User: A serine sits in a loop beside a leucine and two isoleucines, a polar spot in a greasy patch. That is the site on this target, a bacterial methylated-DNA--protein-cysteine methyltransferase, and the binder is a 66-residue miniprotein.

Target sequence: MAAIRTEPPTHRLLAYACAQLEDYFAGRRQHFDLPLDLSRGTPFQQQVWTALLHIGWGETTRYGELAQQLGRPQASRAVGMAVGRNPLSIIVPCHRVLGAQGSLTGYAGGLDRKQDLLQREGVL

Starting binder: MSEKDIILIAYVLAQLIERNAGRNSEKFKRYLKYLGKAAAEVNPEFRRVFKDLAEEYGIDVEFPDR

A model of the two together, with the target as the first chain:
């Protein structure tokens, strides 16, 4: 379960996030240790986004596998829609979800960005 | 770190600010200014990116050139 800091000062959260993101892009960090608040999503969206947090650096999954993991094997399209509404790019790793043949299929920030992120993570 | 990386970092940080403060609050404006200034001290390229973000949110923020 992601750690949720209900009362940390926002500027400290931002400083932590900035430092960790810099380390990620510099190749010094593979995992984020930040309090996350995903509560604005529907219950289904929150389930999807929480599951994304468990996809490790250098790992991928497919929309159908993610749907099966969530107990909804017939819901791949709904999972894809929720993945596309990810509220925190990179930190919640929606770029690690691939299409049926391992295709990139889509990414809100563009397929070039998805490809770059996956290359950094040793997947491509 | 490339300009693309800096833009993505700024984008994620803006997402965090919106979730913690709400887009049009004075608190949001203050935190965006604080973050942009702090980030520019680490890497001057962040100054331009956060200035563009501040303009997108309608915030008049000074980011020194130094």
């Amino acid at each position: 379960m992601a750690a949720i800091r209900t009362e940390p000062p926002t500027h400290r959260l931002l400083a932590y996030a900035c430092a960790q993101l810099e380390d990620y892009f510099a190749g010094r960090r593979q995992h984020f240790d930040l309090p996350l608040d995903l509560s604005r999503g529907t219950p289904f969206q929150q389930q999807v986004w929480t599951a994304l947090l468990h996809i490790g650096w250098g790992e991928t999954t497919r929309y159908g596998e993610l749907a099966q993991q969530l107990g909804r094997p017939q819901a791949s399209r709904a999972v894809g829609m929720a993945v596309g509404r990810n509220p925190l790019s990179i930190i919640v790793p929606c770029h690690r979800v691939l299409g049926a043949q391992g295709s990139l299929t889509g990414y809100a920030g563009g397929l070039d960005r998805k490809q770059d992120l996956l290359q950094r993570e040793g997947v491509l | 770190m490339s300009e693309k990386d800096i833009i993505l970092i700024a984008y994620v940080l803006a997402q965090l600010i919106e979730r913690n403060a709400g887009r049009n609050s004075e608190k949001f404006k203050r935190y965006l200014k604080y973050l942009g200034k702090a980030a520019a001290e680490v890497n001057p390229e962040f100054r331009r990116v956060f200035k563009d973000l501040a303009e997108e949110y309608g915030i008049d923020v000074e980011f020194p050139d130094r």

How do they meet?

Reply: The binder's first helix lies across the target's Leu21, Phe25 and the loop carrying that serine, Ser89. Its second helix reaches the target's His11 and Leu14. All structures and outcomes here are computed predictions, with nothing measured in an assay. Each candidate is compared with the reference, the best design so far.

User: What does D5Y+I9W do? Binder Asp5 touches the target's Phe25 and forms a salt bridge with its Arg120, while Ile9 rests on target Leu21, Glu22 and Phe25.

Reply: It scores below the reference, and the model cannot place the binder with confidence. Two large rings may crowd the surface around target Phe25, but this pair cannot show which matters.

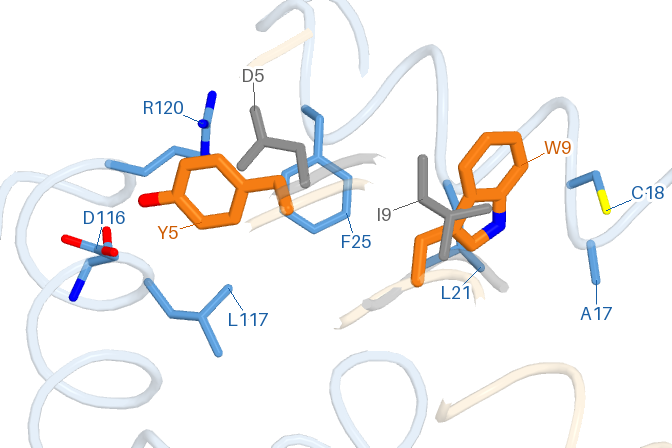
D5Y+I9W near target Leu21, Phe25 and Arg120, with old side chains gray, new ones orange and target residues blue. Only one of the repeated predictions is pictured each time, with dashes for its possible hydrogen bonds; a bond that most other predictions lack is treated as absent in the text.

User: How about I9M+L35F? That changes Ile9 again, plus Leu35, which lies against target Leu14.

Reply: It scores about level with the reference, which stays. Met9 touches target Cys18, Leu21 and Glu22 but not Phe25, Phe35 keeps Leu14, and binder Leu8 loses target Ile90. These hydrophobic swaps seem tolerated together.

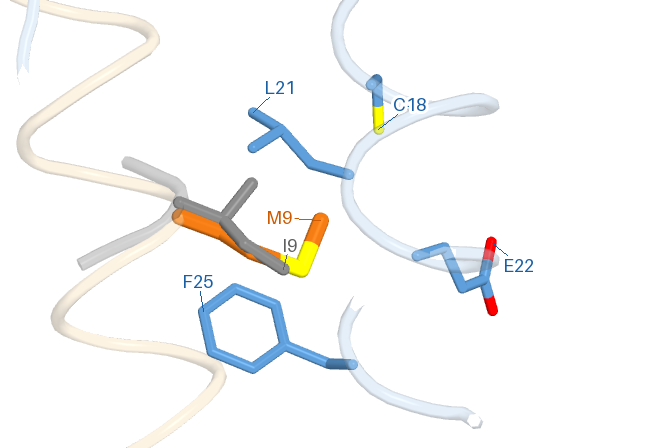
I9M beside target Cys18, Leu21, Glu22 and Phe25.

User: In R19I+Y34E, the old Arg19 hydrogen-bonds with target Asp37 and Arg40 and touches Pro87 and Leu88. Tyr34 leans on target His11. What happens?

Reply: This candidate scores above the reference and replaces it. Ile19 sits against target Asp37, Pro87 and Leu88 without the hydrogen bonds, and Glu34 only grazes His11. Removing a positive charge near target Arg40 may help, though neither change can be credited alone.

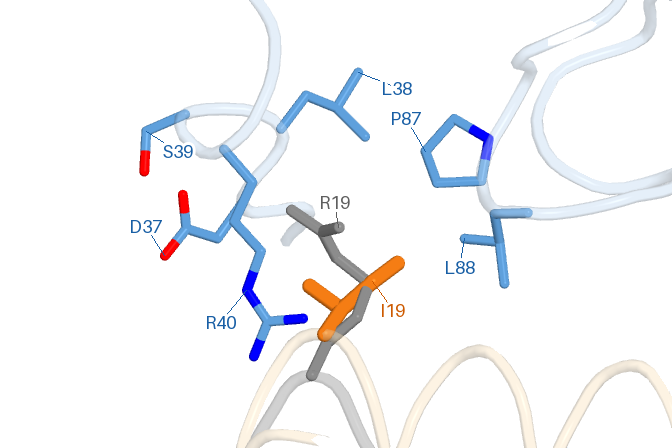
R19I among target Asp37, Arg40, Pro87 and Leu88.

User: And V12L+L16I? Binder Val12 nestles among target Leu21, Ser89, Ile90 and Ile91, and Leu16 meets target Leu13, Leu14 and Leu88.

Reply: The pair scores below the reference. Leu12 reaches only target Leu21 and Leu88, Ile16 keeps just Leu88, and binder Gln15 loses its bond to the target's Ser89 backbone. The altered shapes probably unsettle the helix against that loop.

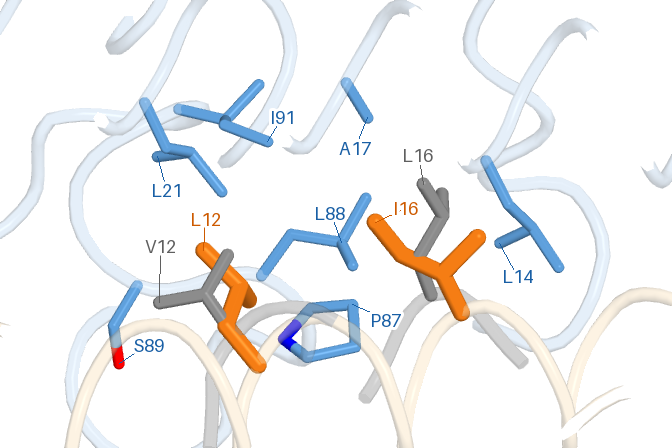
V12L+L16I facing target Leu14, Leu21, Leu88 and Ile91.

User: What about Q15Y+E34S? Gln15 touches target Leu88 and hydrogen-bonds to both the side chain and backbone of Ser89. Glu34 just brushes target His11.

Reply: It scores far below the reference, with no reliable binding position predicted. Since Glu34 contributes little contact, the likelier cause is a rigid tyrosine failing to reproduce the glutamine's bonds.

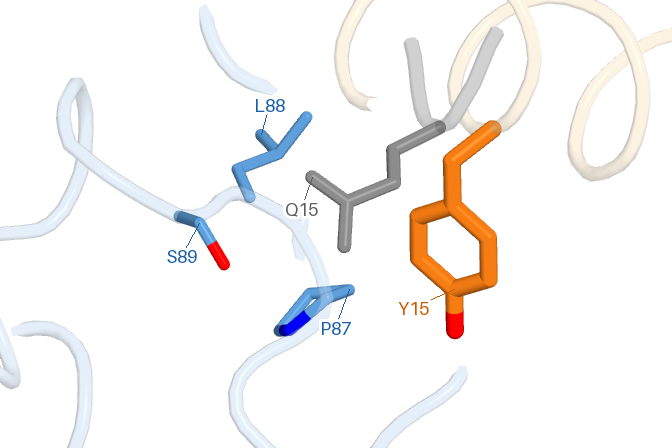
Q15Y at target Pro87, Leu88 and Ser89.

User: Take D5Y alone. Besides meeting target Phe25 and Arg120, Asp5 lies near the like charge of target Asp116.

Reply: It scores below the reference. Tyr5 rests on target Phe25 and Arg120 and hydrogen-bonds to Asp116 and Arg120, but that apparently does not repay the lost salt bridge. The binder is still placed here, which suggests Trp9 contributes to the uncertain placement of D5Y+I9W.

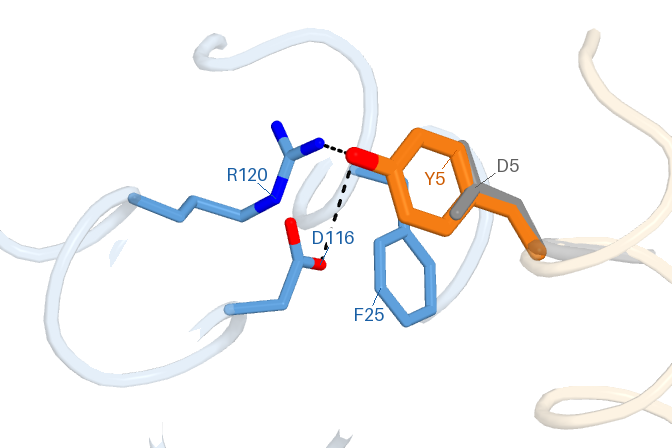
D5Y beside target Phe25, Asp116 and Arg120.

User: And Q15E, at the glutamine that touches target Leu88 and bonds to Ser89?

Reply: It scores above the reference and is carried forward. Glu15 keeps the same contacts, while binder Glu34, Ala38 and Val42 gain target Thr10, His11 and Cys18, respectively. Glutamate has nearly the same shape as glutamine, and its charge may make it a better acceptor for the serine's hydroxyl and backbone NH.

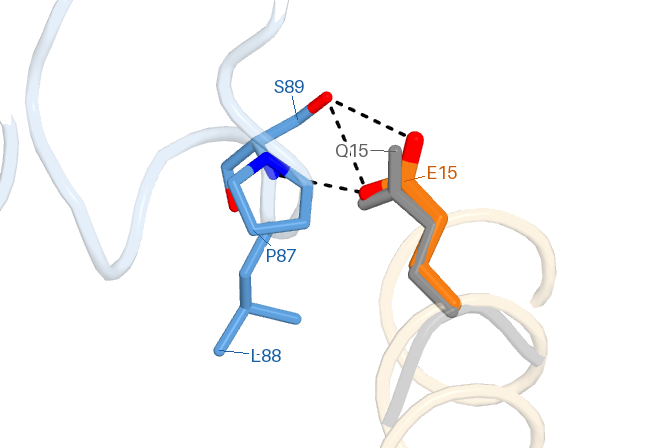
Q15E at target Pro87, Leu88 and Ser89.

User: Y31F+A38E alters the second helix, where Tyr31 touches target Thr10 and Ala38 fits against target His11, Leu14 and Ala15. How does it fare?

Reply: It scores below the reference. Neither new residue holds a lasting contact, and binder Glu34 and Val42 lose theirs with target Thr10 and Cys18. A long, charged side chain at position 38 may push the helix away, although the missing tyrosine hydroxyl could also matter.

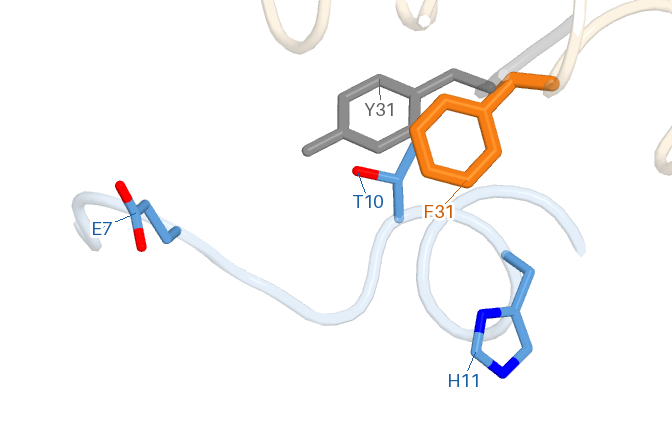
Y31F near target Glu7, Thr10 and His11.

User: What of L13T+N43S? Binder Leu13 covers target Ala17, Cys18 and Leu21, and Asn43 hydrogen-bonds to target Glu22.

Reply: This one scores far below the reference. Thr13 keeps only target Cys18, Ser43 has no stable partner, and several second-helix contacts go. Both replacements are shorter, so lost hydrophobic cover and the lost bond are both plausible causes.

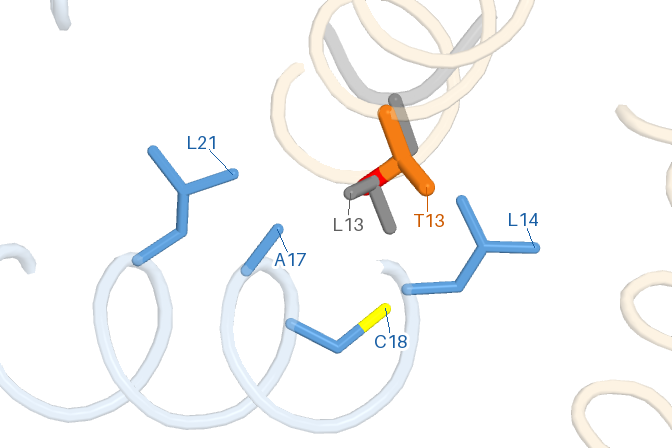
L13T opposite target Ala17, Cys18 and Leu21.

User: In L8I+Y31R, Leu8 starts against target Phe25, Ile90 and Arg113, and Tyr31 against target Thr10. The result?

Reply: It scores below the reference. Ile8 retains only target Phe25, and although Arg31 still meets Thr10, the second helix loses other contacts. Isoleucine branches closer to the backbone and may lack leucine's reach, but its effect is not separated from the arginine's.

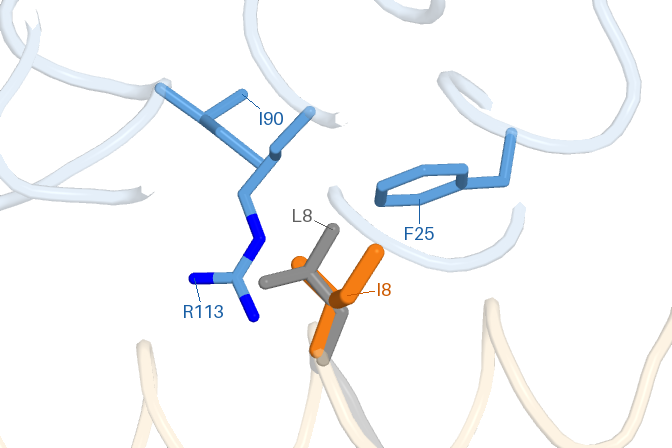
L8I near target Phe25, Ile90 and Arg113.

User: What does I19V do, given that Ile19 lies on target Pro87 and Leu88?

Reply: The candidate scores below the reference. Val19 keeps target Pro87 and gains a backbone hydrogen bond to Arg40, but loses Leu88, while binder Glu34 leaves target Thr10. Those losses may outweigh the bond in this particular design.

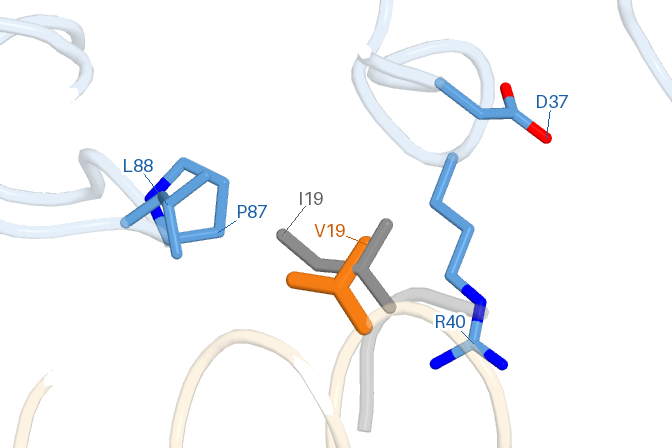
I19V among target Asp37, Arg40, Pro87 and Leu88.

User: And I17K+E34D? Ile17 touches target Leu14 in the starting design, and Glu34 now touches target Thr10.

Reply: It scores far below the reference, and the binder has no dependable predicted placement. Lysine would put a charge beside a hydrophobic patch, and aspartate is shorter and less favorable in a helix. Either could be responsible.

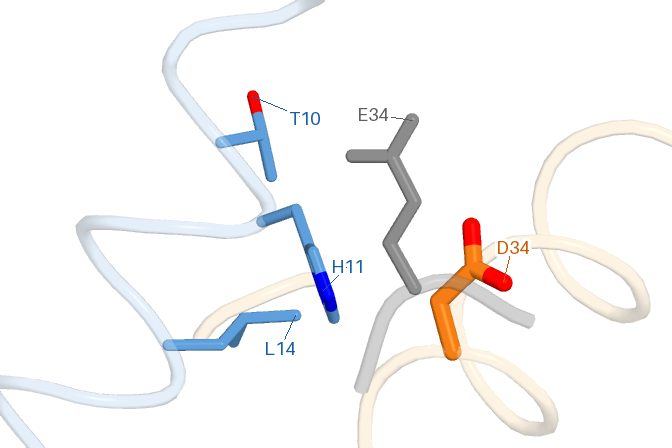
E34D near target Thr10, His11 and Leu14.

User: How about E15Y+R23Y? Glu15 bonds to target Ser89 and touches Leu88, while binder Arg23, in a loop, has no regular partner.

Reply: It scores far below the reference, again without a trustworthy placement. Both candidates with Tyr15 behave this way despite different accompanying changes, which points to the ring being a poor fit at target Ser89.

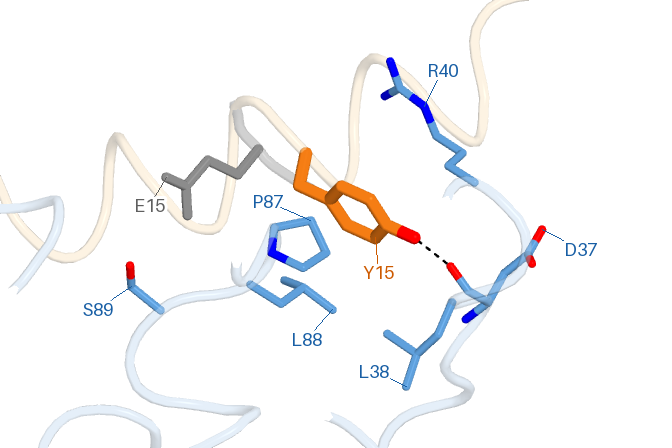
E15Y beside target Pro87, Leu88 and Ser89.

User: M1P+I19A changes Met1, which touches target Glu22 and Phe25, and Ile19, on target Pro87 and Leu88. What is predicted?

Reply: It scores above the reference and takes its place. Pro1 keeps target Glu22, and Ala19 trades its packing for a backbone hydrogen bond to target Arg5. Binder Lys27 gains a salt bridge with target Glu7, and Tyr31 moves from target Thr10 to Pro8 and Pro9. The gain may come from this new fit against the target's N-terminal stretch, though which change prompts it is unclear.

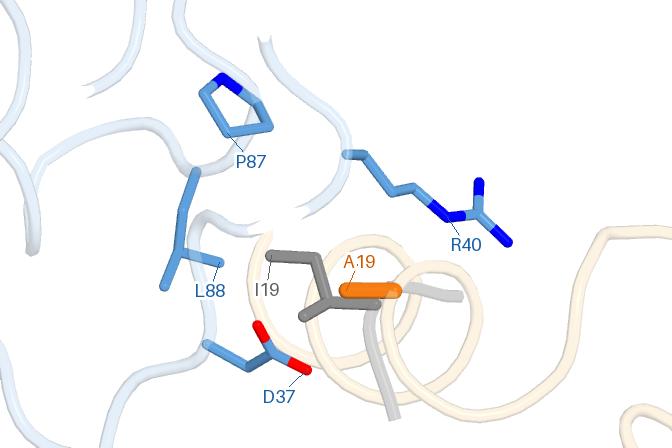
I19A near target Asp37, Arg40, Pro87 and Leu88.

User: What about A19V+G22P? Ala19 has that backbone bond to target Arg5, and binder Gly22 makes no consistent contact.

Reply: This pair scores above the reference and becomes the new one. Val19 bonds through its backbone to target Arg40, Pro22 stays clear of the target, and binder Tyr31 adds contact with target Glu7. Proline may stiffen the binder's loop. Valine scores below isoleucine in the earlier setting, so it is not simply the preferred residue at position 19.

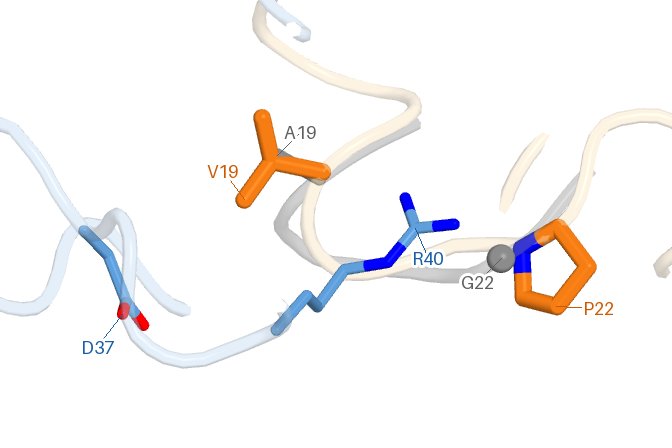
A19V+G22P with target Asp37 and Arg40.

User: And V12A+L35Q? Val12 now sits among target Leu21, Ile90 and Ile91, and Leu35 on target Leu14.

Reply: It scores far below the reference. Ala12 touches only target Leu21. Gln35 hydrogen-bonds to the target backbone around His11 and Leu14, but binder Lys27 and Tyr31 lose their bonds to target Glu7. The new polar contacts probably cannot make up for these losses and the gap left by valine.

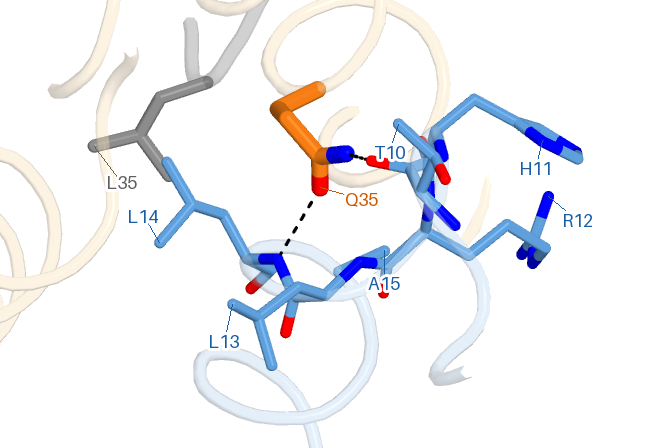
L35Q along target Thr10 through Ala15.

User: What happens with L8I+E18K? Leu8 meets target Phe25, Ile90 and Arg113, and binder Glu18 has no persistent contact.

Reply: It scores below the reference. Ile8 keeps target Phe25 and Arg113 but misses Ile90, Lys18 finds no partner, and binder Lys27 and Tyr31 lose target Glu7. Both candidates with Ile8 lose Ile90, which hints that leucine fits better, though the charge reversal may contribute.

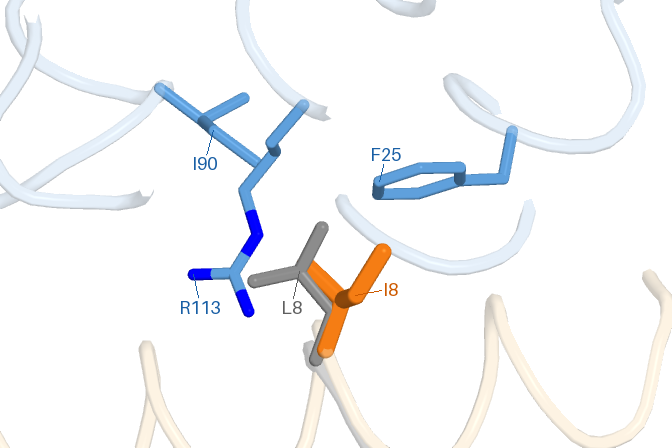
L8I beside target Phe25, Ile90 and Arg113.

User: Which design is best overall?

Reply: The reference that results from A19V+G22P. It carries M1P+Q15E+R19V+G22P+Y34E relative to the start, scores far above it, and has a confidently predicted interface.

Final binder: PSEKDIILIAYVLAELIEVNAPRNSEKFKRYLKELGKAAAEVNPEFRRVFKDLAEEYGIDVEFPDR

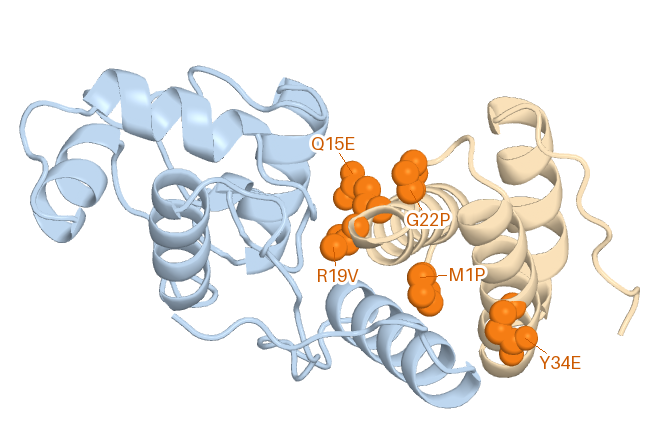
The final complex, with the target pale blue, the binder pale orange and side chains that differ from the start as orange spheres.

User: So what does this target want from a binder?

Reply: The predictions favor a hydrophobic face on the first helix, with binder Leu8, Ile9, Val12, Leu13 and Leu16 covering target Leu21, Phe25, Leu88, Ile90 and Ile91. Fit seems important at position 12, where candidates with either a larger or a smaller residue score lower, while position 9 appears to accept methionine.

Beside that face, they favor acidic side chains: binder Glu15 accepting hydrogen bonds from target Ser89, and Asp5 pairing with target Arg120. Single changes support both. On the second helix, the best design has a small Ala38 and a hydrophobic Leu35 against target Leu14, Glu34 at target His11, and Lys27 and Tyr31 holding target Glu7. Position 19 does well with small or medium nonpolar residues, depending on the rest of the design.

The predictions disfavor tyrosine at positions 5 and 15. On the weaker evidence of paired changes, they also argue against tryptophan at 9, isoleucine at 8, and polar or charged residues at 13, 17, 35 and 38, even when these bring new hydrogen bonds.